Target, a MEDS domain-containing protein from Peribacillus: MSEDQIGTKTEWMKQTNGGHIFYNFHELNGYFKNAITYIKTAFEQGDEVLFIENERLWSSLKEKLVMCLSTAQLRKVCYINNFDFYCMNGDFESATILAYFNKTQDDFTKKNSSFRTWAHVEWGCQEDIDIKISEYERIVDVTLCKSGLISVCAYDACRVSPTLEAILKRFHNFLLYDNERLIHSKEYSGF

Starting binder, a 65-residue minibinder: MTLKEFIKEYYKEKGLEVYDYRAYPLGEEPGKYQFYFQVYDKNDKLVKEYYQKRLTKEEAIKLIE

In silico complex, binder last:
Amino acid sequence: MSEDQIGTKTEWMKQTNGGHIFYNFHELNGYFKNAITYIKTAFEQGDEVLFIENERLWSSLKEKLVMCLSTAQLRKVCYINNFDFYCMNGDFESATILAYFNKTQDDFTKKNSSFRTWAHVEWGCQEDIDIKISEYERIVDVTLCKSGLISVCAYDACRVSPTLEAILKRFHNFLLYDNERLIHSKEYSGF
Amino acid sequence: MTLKEFIKEYYKEKGLEVYDYRAYPLGEEPGKYQFYFQVYDKNDKLVKEYYQKRLTKEEAIKLIE
Repeated sequence: MSEDQIGTKTEWMKQTNGGHIFYNFHELNGYFKNAITYIKTAFEQGDEVLFIENERLWSSLKEKLVMCLSTAQLRKVCYINNFDFYCMNGDFESATILAYFNKTQDDFTKKNSSFRTWAHVEWGCQEDIDIKISEYERIVDVTLCKSGLISVCAYDACRVSPTLEAILKRFHNFLLYDNERLIHSKEYSGF
Repeated sequence: MTLKEFIKEYYKEKGLEVYDYRAYPLGEEPGKYQFYFQVYDKNDKLVKEYYQKRLTKEEAIKLIE
């Protein structure tokens, strides 16, 4: 049995200090399969899921989830639209995003629920985006190291330059692939 | 009819689907918005992406037509 399976690796993360996972996906079928496995694994491990996704892919994923989750389980998947989350004031800005996340995290704290996050990072037409994403993900990594949360930051590979990909591998201690492998990032620099 | 409904109907008549529509009010410019939405074809291919600042609803309608 491979140590690189989502279930095995996220159990280790939950028992230690969480994990910051970079997922540069190339295939939507692999994306949906990984997301479903992540959600089911979270329930088995006692977490609700904050699922941050665009309207189009959420509609497709929800159809699949209805076929394999109970109504009670579906209520434990908390959906937020990713453009609302990442672009609330129109532009991708770290301070705004983190404030939204903190407010959302407070809601889970109030209901005494533990959770993990799956977030599809997207943006509008913004020229300085690589710089802004790099700043954001560095701050998130520092924050996650203190919180013990498990978080997937997913990116559509066709929107990620090789330079940005290299940077993201340094700010995430784990990498997820379309073939469902979840491994430690050799490039991780830590903060 | 809302602006969102107008935009969705406009593209639906062309066989296209609108996703992730947002209209953010600009607090310092009353009546002005930042608009965002994506348009996809039947093959799940992105056809158009709107990211427009400082428009009234009327200006947004004219821009689309």

The site on the target comprises helix residues L28, E55, R56, F83, D84, C87 and R159, strand residue N81, and loop residues N54, M88 to D91 and E122 to C125. The binder faces it with four strands and their loops. Structures and effects on binding are all computed, so read them as plausible estimates rather than measurements.

Changes are to the binder, each made on the best design so far, called the reference.

## Design 1: E49V

E49, on binder strand 4, only grazes target W123, G124 and C125. E49V is a predicted loss for binding. The variant cannot be placed reliably, and such light contacts do not explain why.

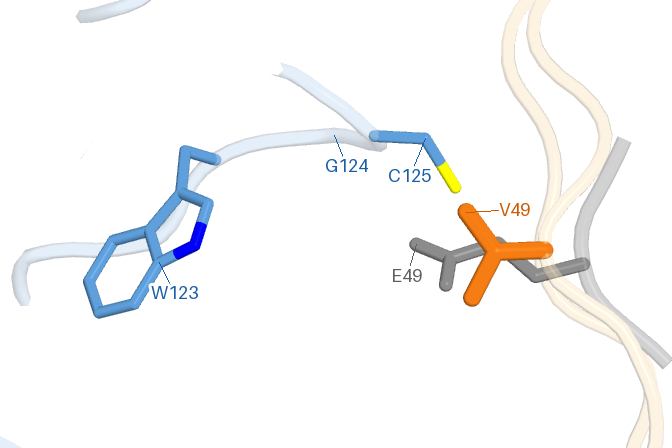
E49V near target W123, G124 and C125, with the old side chain gray, the new one orange and target residues blue. The close-ups each come from a single predicted structure, whose polar contacts are dashed; a bond that most other predictions lack is treated as absent in the text.

## Design 2: Q34H

Q34, on strand 3, lies against target G90 and hydrogen-bonds to its backbone. When you put Q34H into the binder, predicted affinity rises, and this becomes the reference. Histidine loses the hydrogen bond and just brushes target N89 and G90, so the contacts leave the gain unexplained.

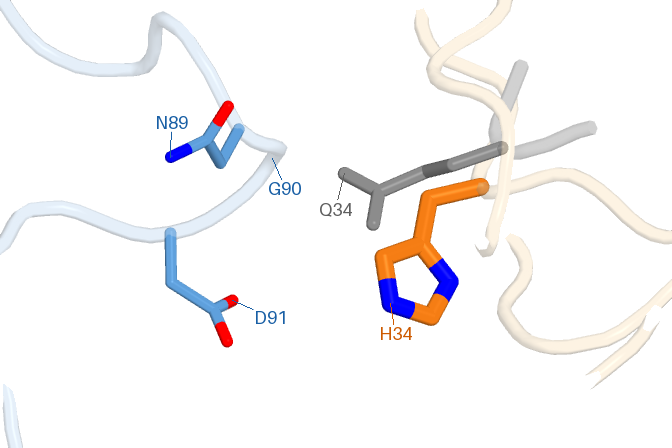
Q34H beside target N89, G90 and D91.

## Design 3: H34F+E49D+K53E

H34 skims target N89 and G90, while on strand 4, E49 rests on target C125 and K53 forms a salt bridge with target D91. Our calculations indicate that H34F+E49D+K53E disfavors complex formation. F34 settles against G90, but D49 and E53 make no lasting contact. Reversing the charge near D91 is a plausible cause, though no change is isolated.

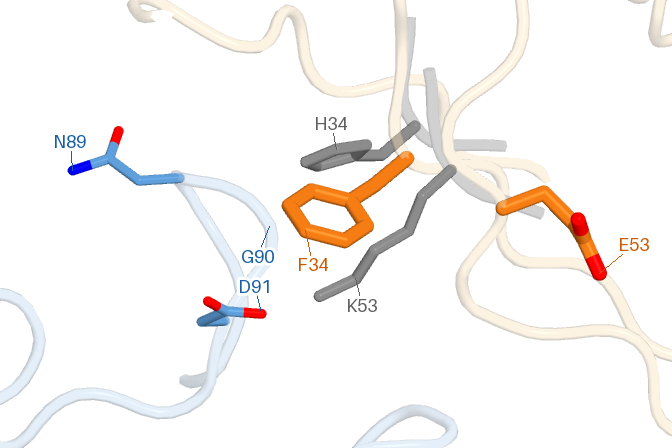
H34F and K53E with target N89, G90 and D91.

## Design 4: Y24H

Y24, on strand 2, hydrogen-bonds to the backbone of target F83 and C87 and lies along C87 to G90. Should Y24H be adopted, the target is expected to be held more weakly. Histidine touches only target M88, bonding to its backbone. The shorter side chain probably cannot span this stretch.

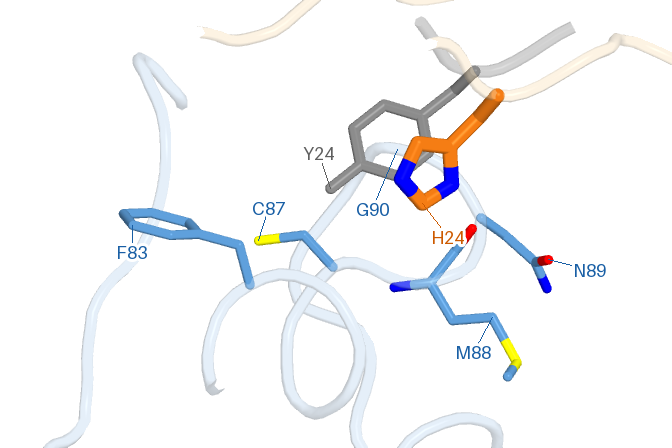
Y24H with target F83 and C87 to G90.

## Design 5: E49F

E49 leans on target C125. For the E49F variant, the computed result is rough parity with the reference, so it is not kept. The ring meets target F83, W123 and G124. Binder Y36 and Q38 also gain contacts, while Y24 bonds to the target D84 backbone but leaves N89 and G90. These shifts may cancel out.

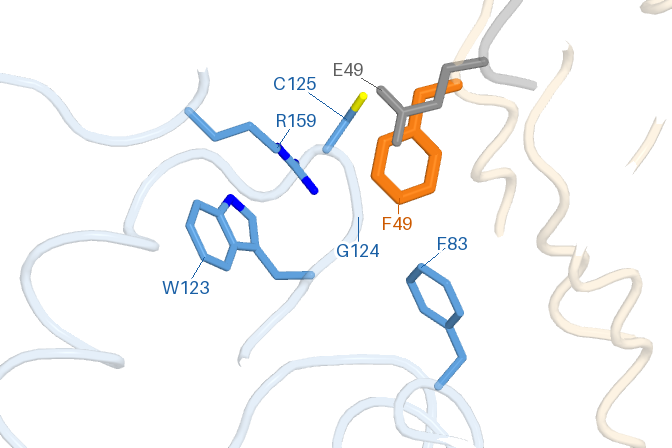
E49F among target F83, W123, G124, C125 and R159.

## Design 6: Y19F+Y40D

Y19, on strand 1, sits against target E55 and R56. Y40, on strand 3, touches R56 and hydrogen-bonds to it. Introduce Y19F+Y40D and what you get is a steep decline in predicted binding. No dependable arrangement emerges. Aspartate could pair with arginine, but losing the ring against R56 may cost more; Y19F could also contribute.

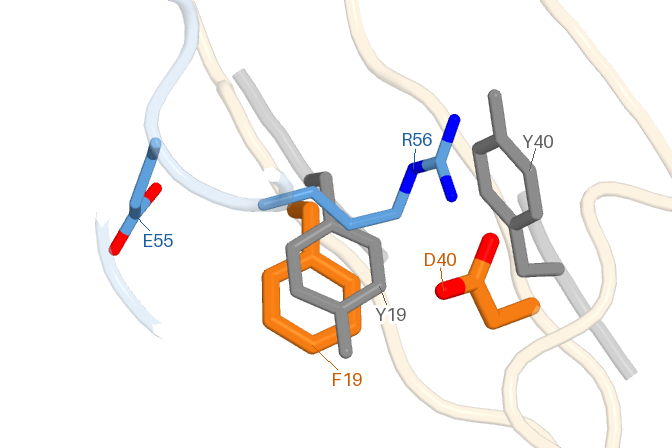
Y19F and Y40D beside target E55 and R56.

## Design 7: D20K+E49V

Binder loop residue D20 nestles against target N54, E55 and F83. It hydrogen-bonds to N81 and the E55 backbone, and its own backbone bonds to E55, despite their like charges. E49 touches target C125. D20K+E49V is a large predicted loss, with the binder's position left uncertain. E49V is already unfavorable alone, but the bigger drop suggests that lysine disrupts the D20 network.

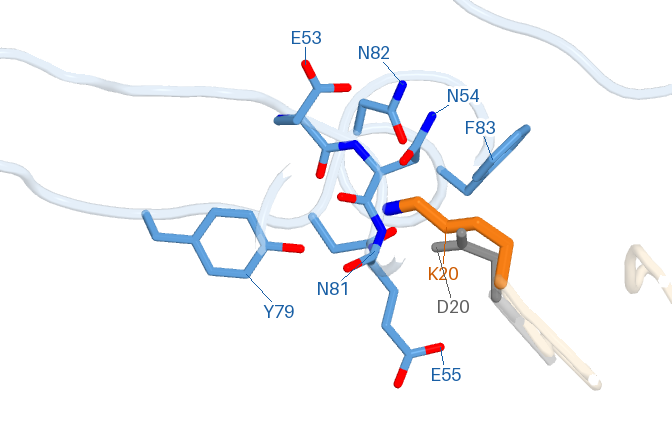
D20K laid onto the reference pose, near target N54, E55, N81 and F83.

## Design 8: R22Q

R22, on strand 2, hydrogen-bonds to target N81 and forms a salt bridge with D84. With R22Q in the binder, modelled affinity falls sharply. The model finds no trustworthy placement. Glutamine is shorter and uncharged, so the lost salt bridge is a likely reason.

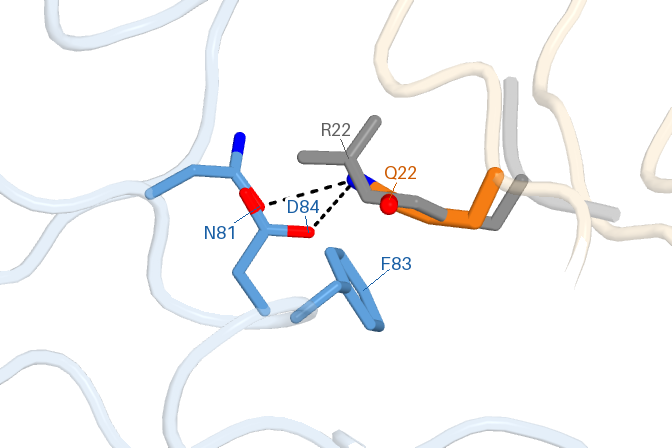
R22Q with target N81, F83 and D84.

## Design 9: R22L+Y51H

R22 links target N81 and D84. Y51, on strand 4, hydrogen-bonds to target D91 and the G90 backbone, and covers G124 and C125. Calculations indicate that R22L+Y51H strongly disfavors the complex, whose geometry becomes uncertain. Leucine can make neither of arginine's polar links, which could suffice and leaves the effect of Y51H unknown.

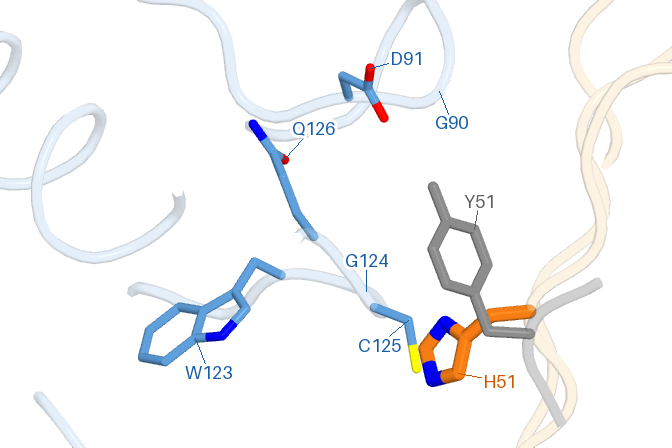
Y51H near target G90, D91 and W123 to Q126.

## Design 10: Y24E+K53R

Y24 lines target C87 to G90, and K53 pairs with target D91. Should Y24E+K53R be adopted, a weaker hold is predicted. There is no reliable pose to inspect. Arginine retains the positive charge, whereas glutamate removes a ring and brings acid near target D84, making Y24E the likelier cause.

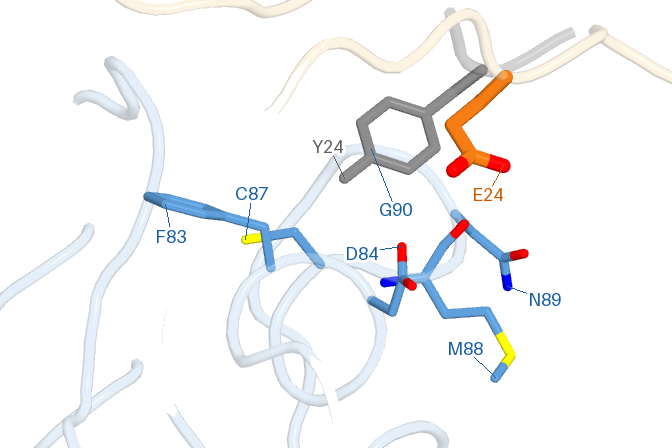
Y24E with target F83, D84 and C87 to G90.

## Design 11: Y40Q+E49D+Y51H

Y40 contacts target R56, E49 contacts C125, and Y51 bridges G90 and D91 to G124 and C125. For Y40Q+E49D+Y51H, computed binding is far below the reference. The binder has no well-defined placement. Replacing two tyrosines with smaller polar residues may strip too much packing, but the three effects cannot be separated.

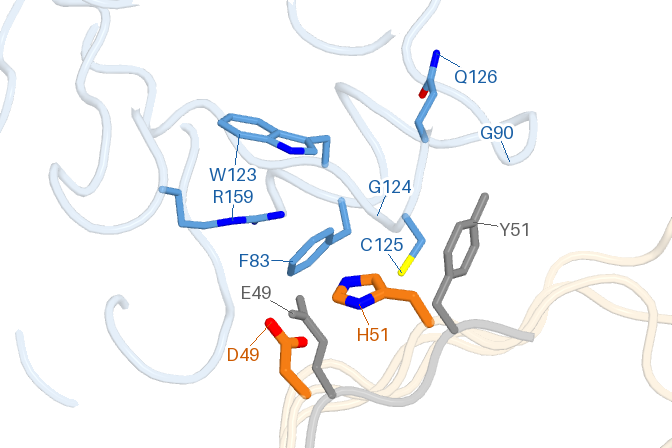
Y51H and E49D near target F83, G90, W123 to Q126 and R159.

## Design 12: D20T

D20 hydrogen-bonds to target E55 and N81. Introduce D20T alone and predicted binding declines steeply, with no credible docking. Threonine removes the like-charge pairing with E55, but its branched side chain probably cannot reproduce aspartate's hydrogen bonds.

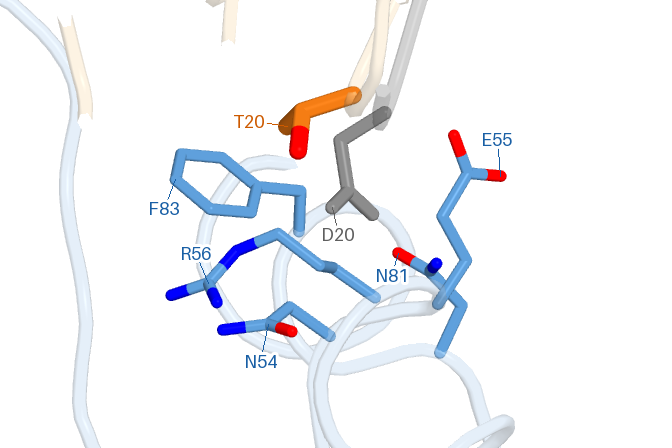
D20T with target N54, E55, R56, N81 and F83.

## Design 13: D20A+D44L+Y51H

D20 ties into target E55 and N81, binder loop residue D44 forms a salt bridge with target R56, and Y51 bonds to target G90 and D91. D20A+D44L+Y51H is a major predicted loss. The modelled complex is unreliable. Alanine lacks the carboxylate, consistent with the other results at position 20, although all three changes may contribute.

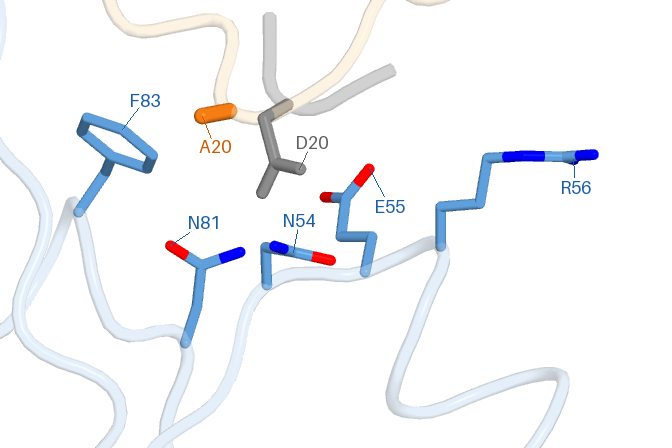
D20A with target N54, E55, R56, N81 and F83.

## Design 14: R22N+D44N

R22 and D44 form salt bridges with target D84 and R56, respectively. When you put R22N+D44N into the binder, expected affinity drops a long way. Its position on the target is unresolved. Neutral amides can replace neither charge pair, and losing R22 may be enough by itself.

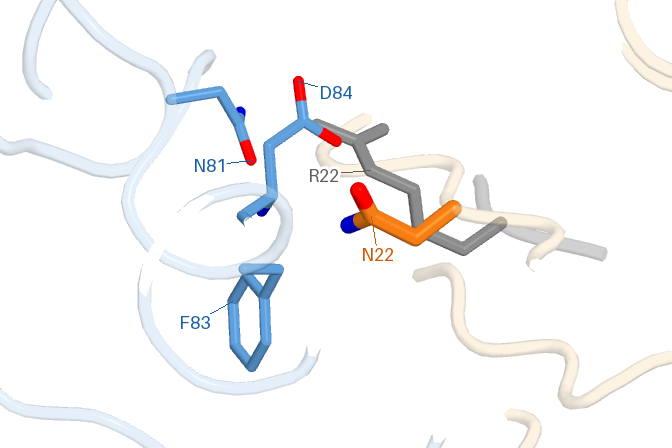
R22N beside target N81, F83 and D84.

## Design 15: Y40F+Y51F

Y40 hydrogen-bonds to target R56, and Y51 to target G90 and D91. Our calculations indicate that Y40F+Y51F favors complex formation, making it the new reference.

Those hydrogen bonds vanish, yet F40 stays against R56 and F51 covers G90, G124 and C125. Binder Y24 gains a bond to the target D84 backbone and leaves N89 and G90, while Y19 leaves E55. The rings appear to matter more than the hydroxyls, perhaps because burying a polar group costs it its water. Neither change can be credited individually.

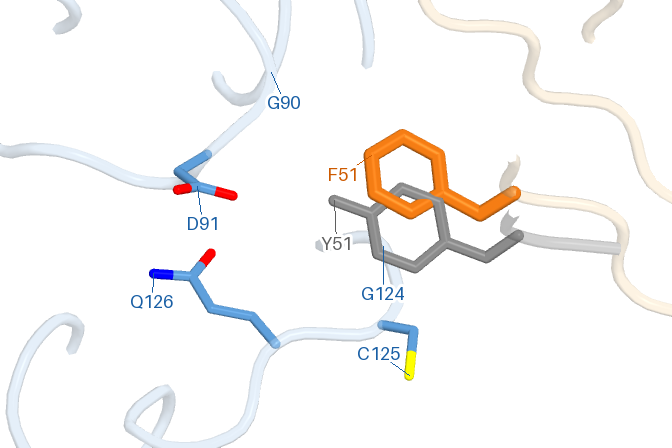
Y51F with target G90, D91, G124, C125 and Q126.

## Design 16: L3I+G27E+Y36I

L3, in the first helix, and G27, in a loop, have no persistent target contacts. Y36, on strand 3, rests on target F83. Should L3I+G27E+Y36I be adopted, the target is predicted to be held much more tightly. This becomes the reference.

I3 and E27 remain off the interface, and I36 still meets F83. Binder Q38 and F51 now also reach F83, F51 leaves C125, and H34 settles against target N89. The smaller, strand-favoring isoleucine at 36 may let its neighbors close around F83, though the other changes could help through the fold.

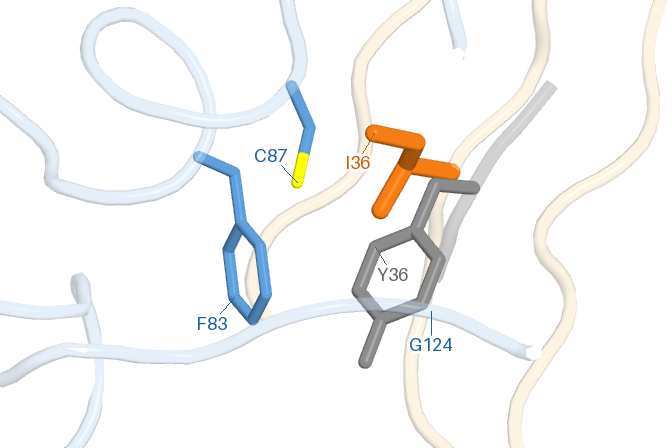
Y36I with target F83, C87 and G124.

## Design 17: E17K

E17, on strand 1, does not consistently touch the target. For E17K, predicted binding is about level with the reference, which stays. Lysine makes no regular contact either, probably explaining why the charge reversal matters little.

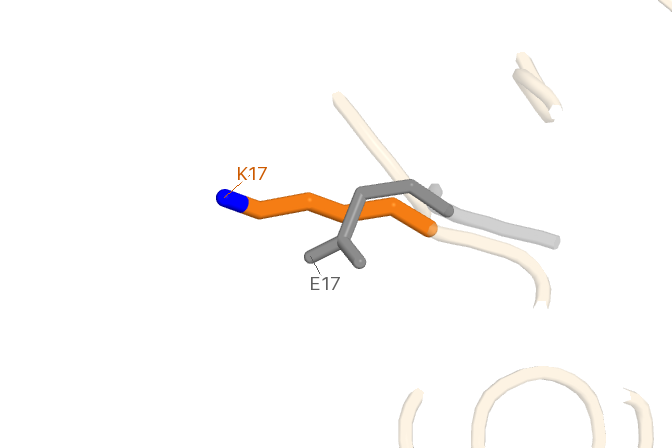
E17K, with no target residue close enough to draw.

## Design 18: Y19H

Y19 now touches only target R56. Introduce Y19H and what you get is no clear shift in modelled binding, so the reference stands. Histidine also lies against R56, suggesting that a smaller ring suffices here.

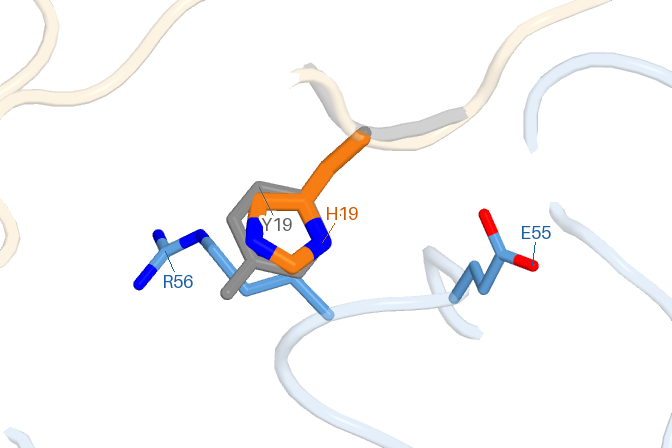
Y19H beside target E55 and R56.

## What the target wants

The best design is design 16, carrying L3I+G27E+Q34H+Y36I+Y40F+Y51F. It is predicted to bind far better than the start, with a confidently modelled interface.

Final sequence: MTIKEFIKEYYKEKGLEVYDYRAYPLEEEPGKYHFIFQVFDKNDKLVKEYFQKRLTKEEAIKLIE

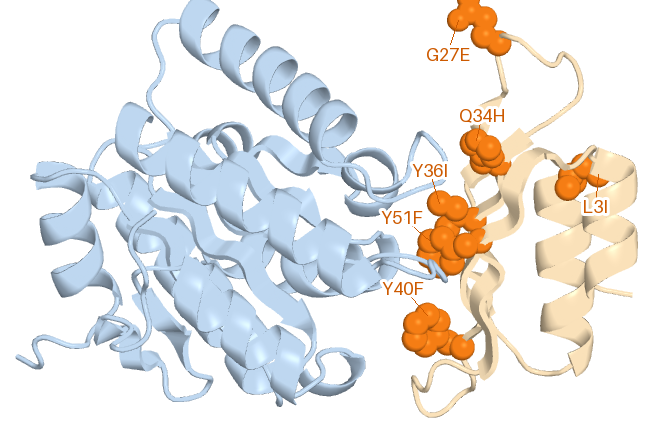
The final complex, with the target pale blue, the binder pale orange and side chains that differ from the start as orange spheres.

The predictions favor keeping two polar anchors: binder D20 against target E55 and N81, and binder R22 against target N81 and D84. Even single changes there are very costly. They also favor tyrosine at 24, spanning target F83, D84 and M88, and histidine at 34, beside target N89 and G90.

Nonpolar packing suits target F83, which binder I36 and F51 surround along with Q38. Target R56 is met by binder F40 and a ring at 19, either tyrosine or histidine. Binder D44 and K53 supply salt bridges to target R56 and D91, though neither is tested alone. Binder E49 pairs with target R159 in the final model; phenylalanine is tolerated there on an earlier reference, but valine is not.

The predictions argue against replacing D20 or R22 and against shortening Y24. Less firmly, since these changes come only in combinations, they argue against an acid at 53 and small polar residues at 40 or 51.